The surface this nanobody covered was a mostly helical patch on an acyl-CoA-binding protein from Ferrimonas. Two helical stretches and a neighbouring loop offered it a mixture of hydrophobic and polar side chains. Every structure and every effect on binding that follows was computed, and none was measured.

The target sequence was: MDQFEVVMERLQQQFERAVMQMRQLPYQVDSATKLRLYGLHQQARFGNNSRTVPAPWQTIEFSKYGAWQDVKGLSAEQAMRHYIELAEAIGRSQVCH

The starting nanobody, numbered sequentially along its chain, was: QVQLVETGGGLVQAGGSLRLSCAASGNTFSIDIMGWYRQAPGKQRELVAAITRGGRAVYADSVQGRFTISRDNAKNAVYLQMNSLTPEDTAVYFCNALKILDIATQRVYQYWGQGTQVTVSS

Predicted starting complex, target first:
Amino acid sequence: MDQFEVVMERLQQQFERAVMQMRQLPYQVDSATKLRLYGLHQQARFGNNSRTVPAPWQTIEFSKYGAWQDVKGLSAEQAMRHYIELAEAIGRSQVCH
Amino acid sequence: QVQLVETGGGLVQAGGSLRLSCAASGNTFSIDIMGWYRQAPGKQRELVAAITRGGRAVYADSVQGRFTISRDNAKNAVYLQMNSLTPEDTAVYFCNALKILDIATQRVYQYWGQGTQVTVSS
């Protein structure tokens, strides 16, 4: 396994751990942050958003659509790194008193 | 509590342009979606345009290509540039804001402005 493959495998594992940690997000984390995590997660796993735009009165679905569109063009590596960084920032803020 | 105030309505000749503005005040943190709806006499209120915090916009088919929605998050403001107006665009235009409280339980607060009259004469 070359050095690039080792780095990517470690990044993938780090990303999957961050995703599991974020499944238990505290209730008080604001919607903008949750939507940012959602968009990065979708970009990392599925690439660019190819879904049709939901109606705007479907507030949550339209916002999810927008959050994924906001990260269009990021590579899987870039999306994973951004996700991990955001997840770590959330974890640090949850331990501050 | 969010208050929305529309400005920029008025009378214009067919083919003309208007720009609507809507400023939000109060607890404006985390407004997720802003938009414009309109209601002509005897008709149901209908979507004109809506825009996400990141700038992703959608339009009603009847205004696509003629109207442009934009948003200034620093000012908590939304705008509607209306070009190539026709008498069928005559309506009261309402500013709308949506704030997501909880994605899991789908709790959303909705806020409306008082509306501004747009009248397009032939």
């Amino acid at each position: 396994m070359d050095q690039f493959e080792v780095v990517m495998e470690r990044l993938q594992q780090q990303f999957e751990r961050a995703v599991m940690q974020m499944r238990q997000l505290p209730y008080q984390v604001d919607s903008a942050t949750k939507l940012r995590l959602y968009g990065l997660h979708q970009q990392a796993r599925f690439g660019n958003n190819s879904r049709t735009v939901p109606a705007p009165w479907q507030t949550i679905e339209f916002s999810k659509y927008g959050a994924w569109q906001d990260v269009k063009g990021l590579s899987a590596e870039q999306a994973m790194r951004h996700y991990i960084e955001l997840a770590e920032a959330i974890g640090r803020s949850q331990v501050c008193h | 509590q969010v208050q929305l105030v529309e400005t920029g309505g008025g009378l214009v000749q067919a083919g003309g342009s208007l720009r609507l503005s809507c400023a939000a005040s109060g607890n404006t943190f985390s407004i997720d979606i802003m938009g414009w709806y309109r209601q002509a006499p005897g008709k149901q209120r209908e979507l004109v345009a809506a825009i996400t915090r990141g700038g992703r916009a959608v339009y009603a088919d009847s205004v696509q290509g003629r109207f442009t929605i934009s948003r200034d998050n620093a000012k908590n403001a939304v705008y509607l540039q209306m070009n190539s107006l026709t008498p069928e665009d005559t309506a009261v235009y309402f500013c709308n804001a949506l704030k997501i409280l909880d994605i899991a339980t789908q709790r959303v607060y909705q806020y409306w402005g008082q509306g501004t009259q747009v009248t397009v004469s032939s």

At the outset, the binder's CDR2 and nearby framework lay over the target's loop residues Val53, Pro56 and Trp57 and the helix around Phe62. CDR3 covered Thr59 and Ile60 and reached across to Ser31, Lys34 and Leu35, while CDR1 touched both helical stretches. Each mutant carried a single mutation and was compared with the incumbent, the best design up to that point.

We began in CDR2 with p.Ala50Ser, and predicted affinity fell sharply. The alanine had rested against the target's Pro56, whereas the serine mutant could not be placed on the target with confidence. A hydroxyl may have been unwelcome beside the nonpolar proline ring.

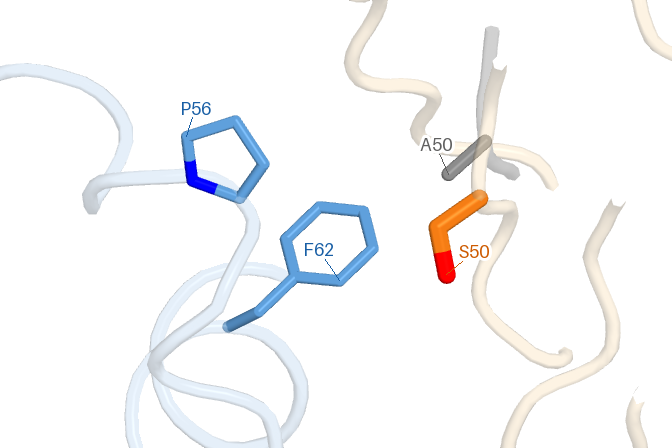
The site of p.Ala50Ser beside target Pro56 and Phe62, with the old side chain gray, the new one orange and target residues blue. Each close-up shows one of several predicted models, with close polar atoms joined by dashes; the discussion ignores those that don't recur across predictions.

Also in CDR2, p.Arg53Ser was expected to give a much weaker binder. The arginine had leaned on the target's Ala32, and without it the model found no reliable binding mode. Serine was perhaps too short to reach that helix.

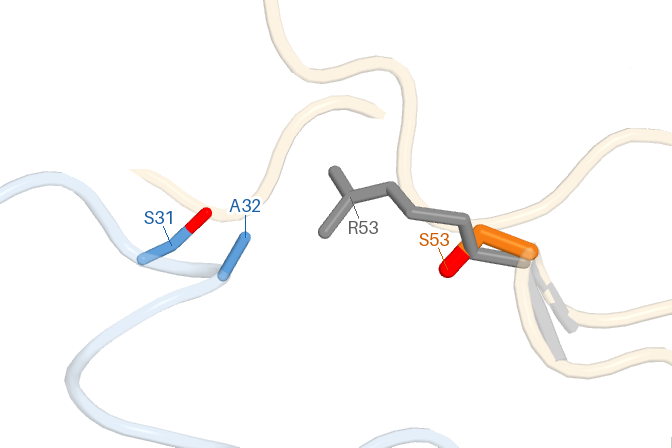
The p.Arg53Ser mutant laid onto the earlier design's pose, near target Ser31 and Ala32.

Further along that loop came p.Arg56Asn, which raised predicted affinity. The arginine had simply lain against the target's Gly66 and Gln69. Asparagine kept that contact and added hydrogen bonds to the Gly66 backbone and to Asp70, although the binder's Asp32 lost its bond to Ser31. Glycine leaves a helix backbone exposed, and a short amide seemed well suited to using it. This mutant became the incumbent.

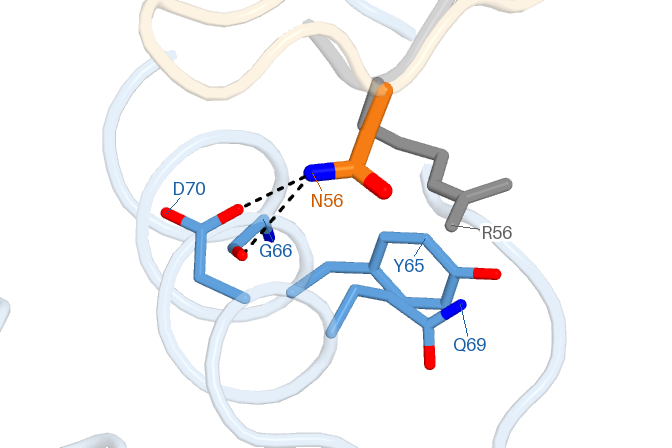
The p.Arg56Asn mutation with target Tyr65, Gly66, Gln69 and Asp70.

In CDR3, p.Ile103Arg was predicted to be very harmful. The isoleucine had nestled against the target's Ser31, Lys34 and Leu35, and the mutant's placement was too uncertain to read contacts from. A positive charge next to a lysine, in place of a hydrophobic partner for the leucine, was a plausible cause.

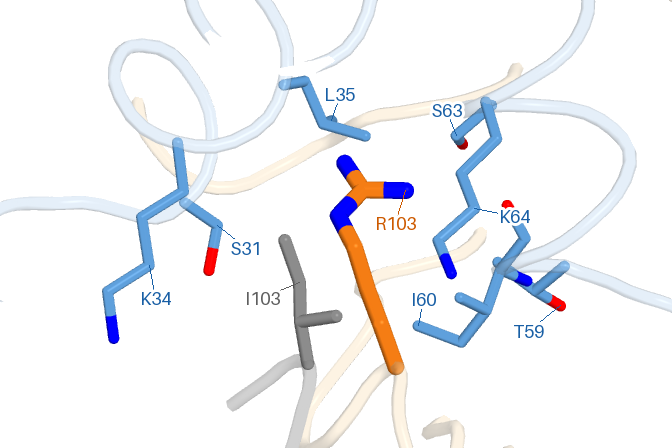
The p.Ile103Arg mutant laid onto the earlier design's pose, among target Ser31, Lys34, Leu35, Thr59, Ile60, Ser63 and Lys64.

With p.Gln106Leu, again in CDR3, predicted affinity dropped steeply. Leucine touched the target's Ile60 just as glutamine had, and the binder's Asp32 regained its bond to Ser31. However, the binder's Ile100 and Val108 both left Thr59, and its framework residue Leu47 left Trp57. The cost apparently lay in the surrounding fit, despite a locally sensible hydrophobic pairing.

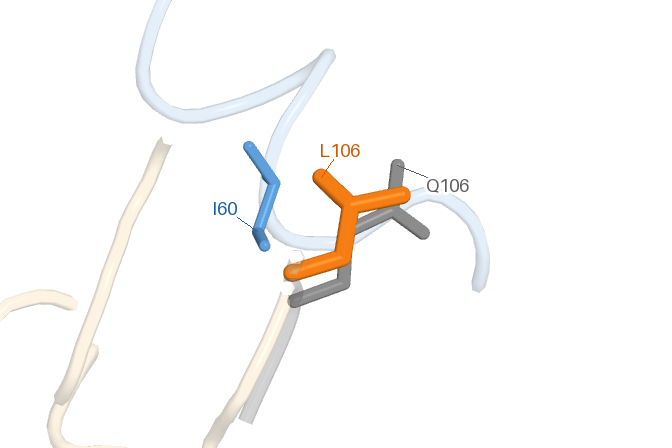
The p.Gln106Leu mutation next to target Ile60.

The CDR1 mutation p.Ser30Thr was predicted to be harmless, though no help either. Neither side chain kept up a contact with the target, so the extra methyl presumably had little to act on. The incumbent stayed.

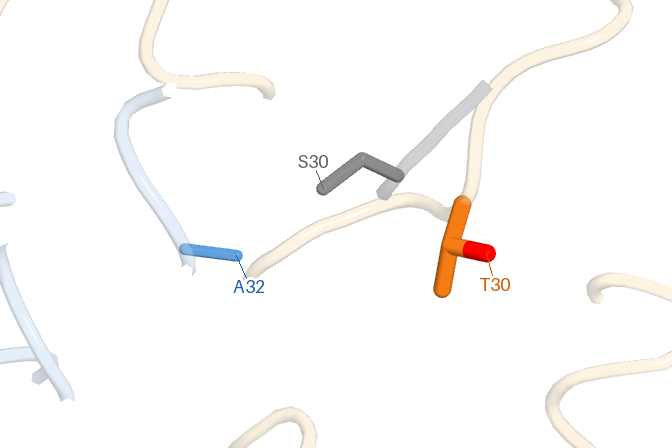
The site of p.Ser30Thr, with target Ala32.

Nearby in CDR1, p.Ile33Asp lowered predicted affinity. Isoleucine had bridged the target's Thr59 and Phe62. Aspartate kept Phe62 and formed a hydrogen bond with Ser63, but gave up Thr59. Elsewhere the binder gained contacts with Ser31, Phe62 and Gly66, while its Ile100 lost Thr59 and its Leu47 lost Trp57. The gains evidently did not make up for the lost nonpolar cover.

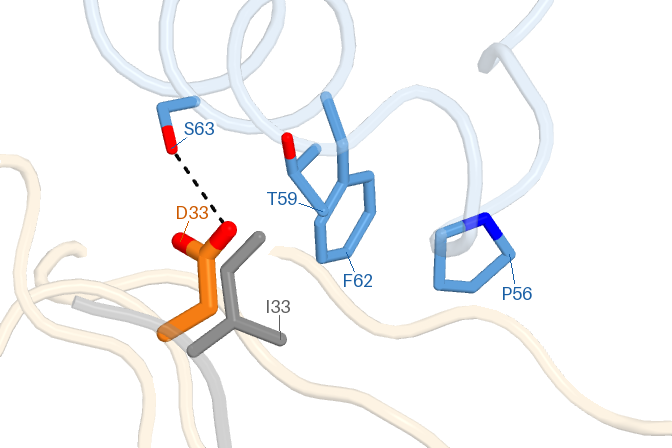
The p.Ile33Asp mutation with target Pro56, Thr59, Phe62 and Ser63.

Back in CDR3, p.Ile100Tyr was expected to make a far weaker binder. Isoleucine had fitted against the target's Ser31, Thr59 and Ile60. The tyrosine residue made hydrogen bonds to Ser31, Ser63 and the backbone of Thr59 and Ile60, and the binder's Asp32 and Asp102 found partners in Ser63 and Lys34. Yet the close fit against Thr59 was gone, the binder's Val108 came away from Thr59 and Ile60, and its Leu47 from Trp57. The ring seemed to buy its polar contacts by displacing hydrophobic ones.

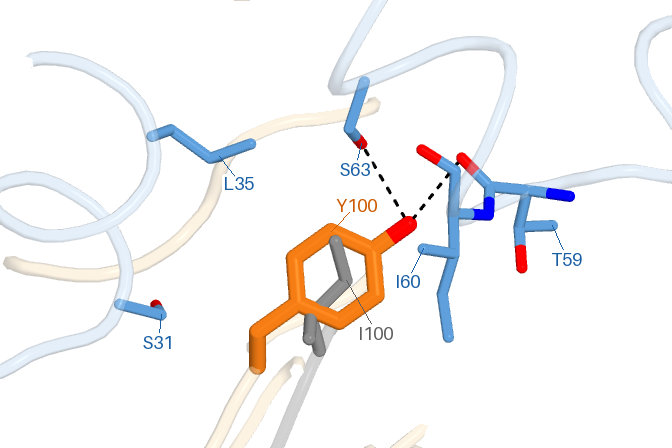
The p.Ile100Tyr mutation among target Ser31, Leu35, Thr59, Ile60 and Ser63.

Predicted affinity fell a long way with p.Asp102Gln, in the same loop. Neither residue had a lasting target contact, and the only loss was that of the binder's Leu47 against Trp57. The contacts did not explain so large an effect.

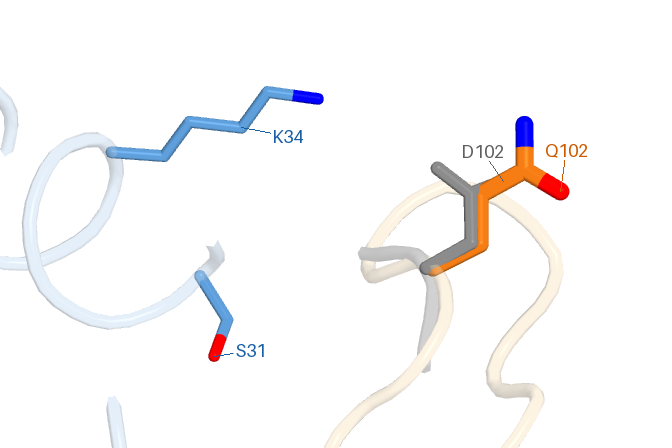
The site of p.Asp102Gln near target Ser31 and Lys34.

We returned to CDR3 position 100 with p.Ile100Leu, which was predicted to be severely harmful. Leucine retained the target's Ser31 and Ile60 but missed Thr59, while the binder's Val108 lost Ile60 and its Leu47 lost Trp57. Leucine is as large and as hydrophobic as isoleucine but branches further from the backbone. Taken with the tyrosine result, this suggested that the site depended on isoleucine's particular shape.

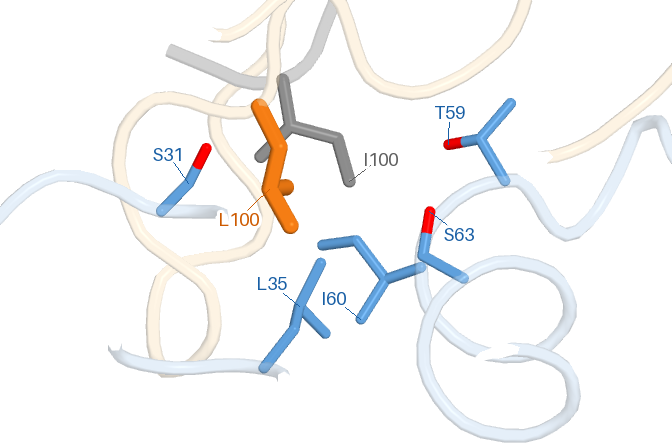
The p.Ile100Leu mutation among target Ser31, Leu35, Thr59, Ile60 and Ser63.

From p.Asp32Arg in CDR1 came a mutant expected to bind much more weakly. The aspartate had only grazed the target's Leu35 and Ser63, and with arginine no dependable arrangement of the complex emerged. There may have been no room for a long cation, though the contacts could not establish that.

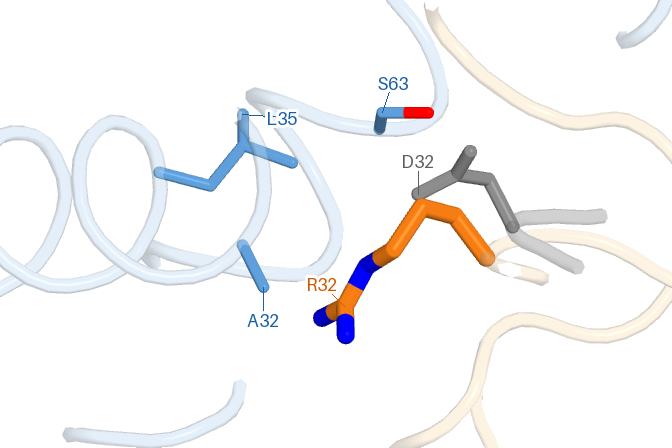
The p.Asp32Arg mutation with target Ala32, Leu35 and Ser63.

At the adjacent CDR1 position, p.Ile33Pro brought predicted affinity down. Like aspartate, proline held on to the target's Phe62 and let go of Thr59. Other binder residues picked up Ala32, Ser63 and Gly66, but Asn56 lost its hold on Gly66 and Leu47 its hold on Trp57. Both replacements pointed to a need for a hydrophobic side chain long enough to span Thr59 and Phe62.

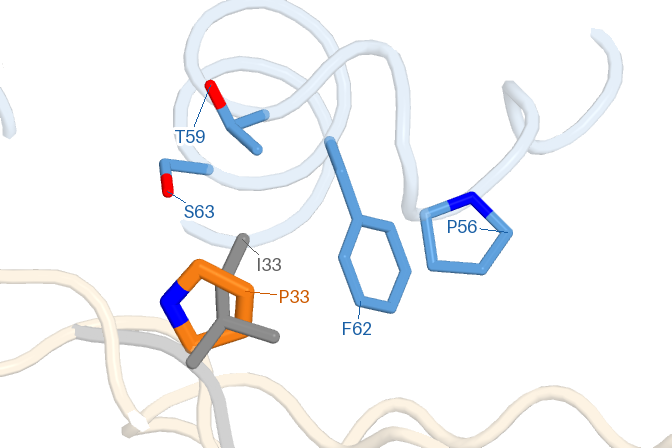
The p.Ile33Pro mutation with target Pro56, Thr59, Phe62 and Ser63.

In CDR2, p.Val58Leu was expected to yield a weaker binder. Leucine met the same target residues as valine, namely Val53, Pro56 and Phe62, and the binder even gained contacts from Asp32 to Ser31 and from Ala50 to Phe62. Nothing there accounted for the decline, although the smaller valine may simply have fitted more comfortably.

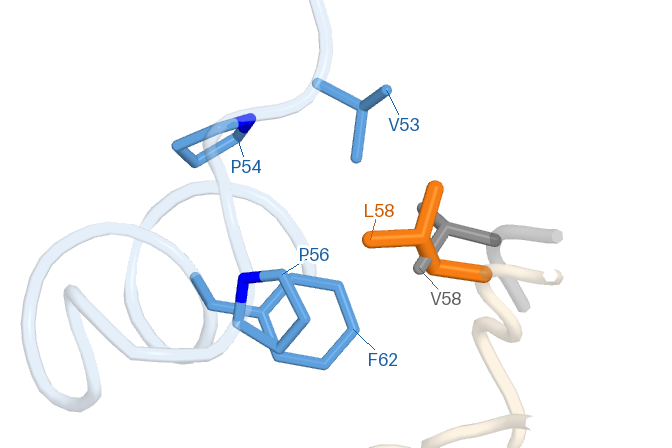
The p.Val58Leu mutation with target Val53, Pro54, Pro56 and Phe62.

Predicted affinity held steady with p.Val108Ile in CDR3. Both residues lay against the target's Thr59 and Ile60, and nothing else changed. Isoleucine keeps valine's branching next to the backbone, and there seemed to be space for its extra carbon. Valine remained in the incumbent.

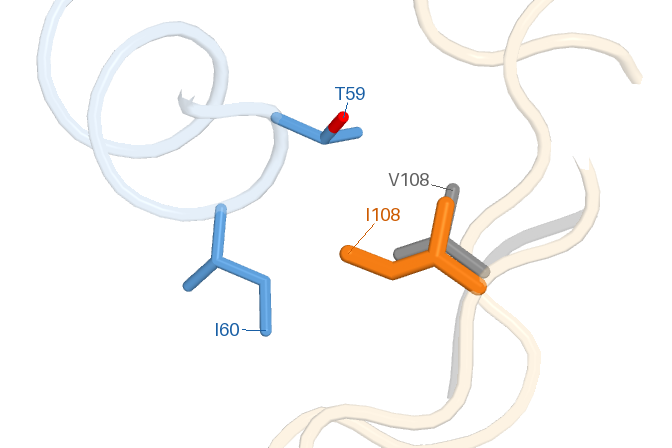
The p.Val108Ile mutation against target Thr59 and Ile60.

The CDR3 mutation p.Asp102Asn left predicted affinity about where it was, and was not carried forward. Asparagine, like aspartate, made no persistent target contact. Since it also removed the charge, the earlier glutamine result more likely reflected side-chain length, perhaps through the shape of the loop.

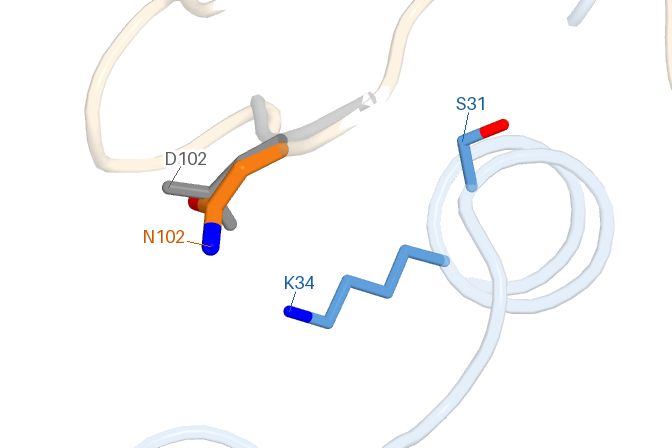
The site of p.Asp102Asn near target Ser31 and Lys34.

With p.Leu98His, near the base of CDR3, the mutant was expected to be a stronger binder. Leucine had touched only the target's Thr59. Histidine kept that contact, added a hydrogen bond to it and reached Trp57, as suits a flat ring with polar nitrogens. The binder's Asp32 also bonded to Ser63, and its Asp102 formed a salt bridge with Lys34. Those same bonds had appeared with p.Ile100Tyr, so they were probably not sufficient alone, and here they came with the hydrophobic contacts intact. This mutant took over as the incumbent.

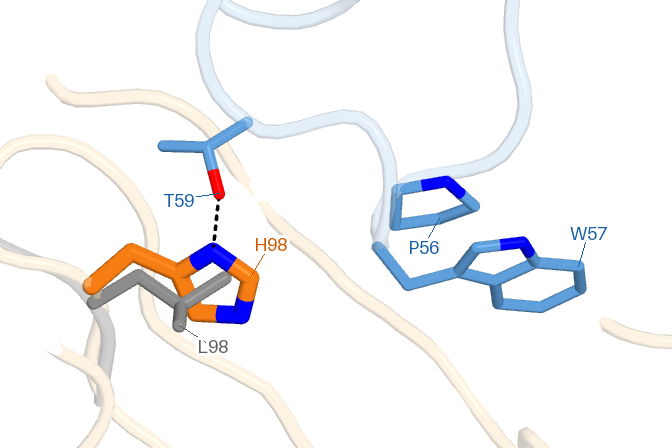
The p.Leu98His mutation with target Pro56, Trp57 and Thr59.

On that background, p.Ala50Thr in CDR2 was predicted to be harmful. Threonine still touched the target's Pro56, but the binder lost the links from Asp32 to Ser63, Asp102 to Lys34 and Leu47 to Trp57. Serine and threonine both added bulk and a hydroxyl here, suggesting a snug, nonpolar spot best filled by alanine.

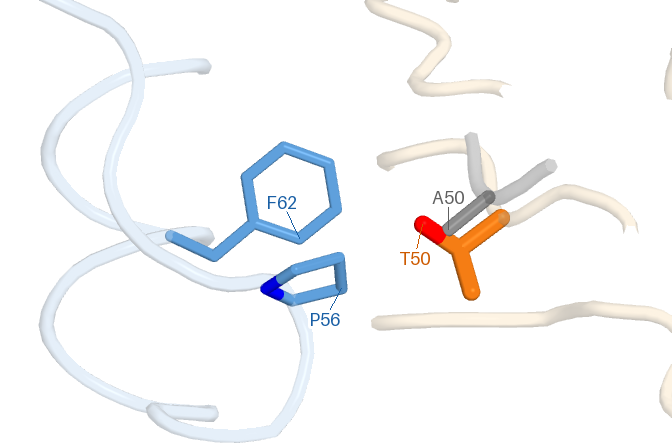
The p.Ala50Thr mutation beside target Pro56 and Phe62.

The best design overall therefore carried p.Arg56Asn and p.Leu98His. It was expected to be a far stronger binder than the starting nanobody, and its interface was modelled with confidence.

Its sequence was: QVQLVETGGGLVQAGGSLRLSCAASGNTFSIDIMGWYRQAPGKQRELVAAITRGGNAVYADSVQGRFTISRDNAKNAVYLQMNSLTPEDTAVYFCNAHKILDIATQRVYQYWGQGTQVTVSS

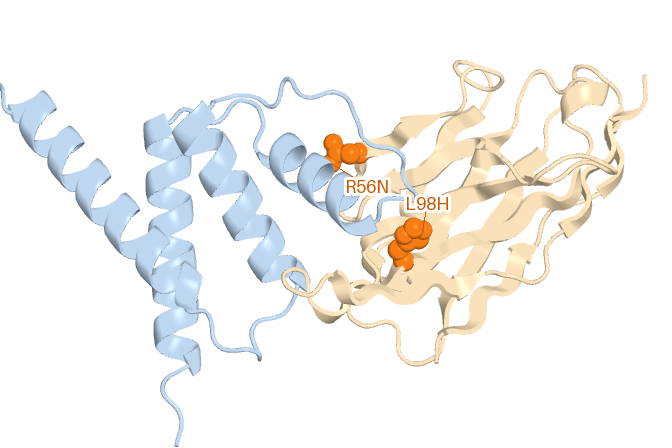
The whole final complex, with the target pale blue, the binder pale orange and the side chains that differ from the start as orange spheres.

So what did this target want? The predictions favored a closely fitted hydrophobic centre over its Pro56, Thr59, Ile60 and Phe62. On the binder, that meant isoleucine at 33 and 100, alanine at 50, valine at 58, and valine or isoleucine at 108, with Ile103 extending the cover to the target's Lys34 and Leu35. The binder's Leu47 was never mutated, but it slipped off Trp57 in many of the mutants predicted to be weaker.

Around that centre, the predictions favored polar side chains that added hydrogen bonds while keeping existing contacts: asparagine at binder position 56 for the target's Gly66 and Asp70, and histidine at 98 for Thr59 and Trp57. They also favored keeping the binder's Asp32, Arg53 and Gln106, and a short side chain at 102, where asparagine was tolerated before the salt bridge appeared. They argued against arginine at 32 or 103, a hydroxyl at 50, leucine as a stand-in at 58, 100 or 106, and any new hydrogen bond that came at the price of the fit around the target's Thr59 and Ile60.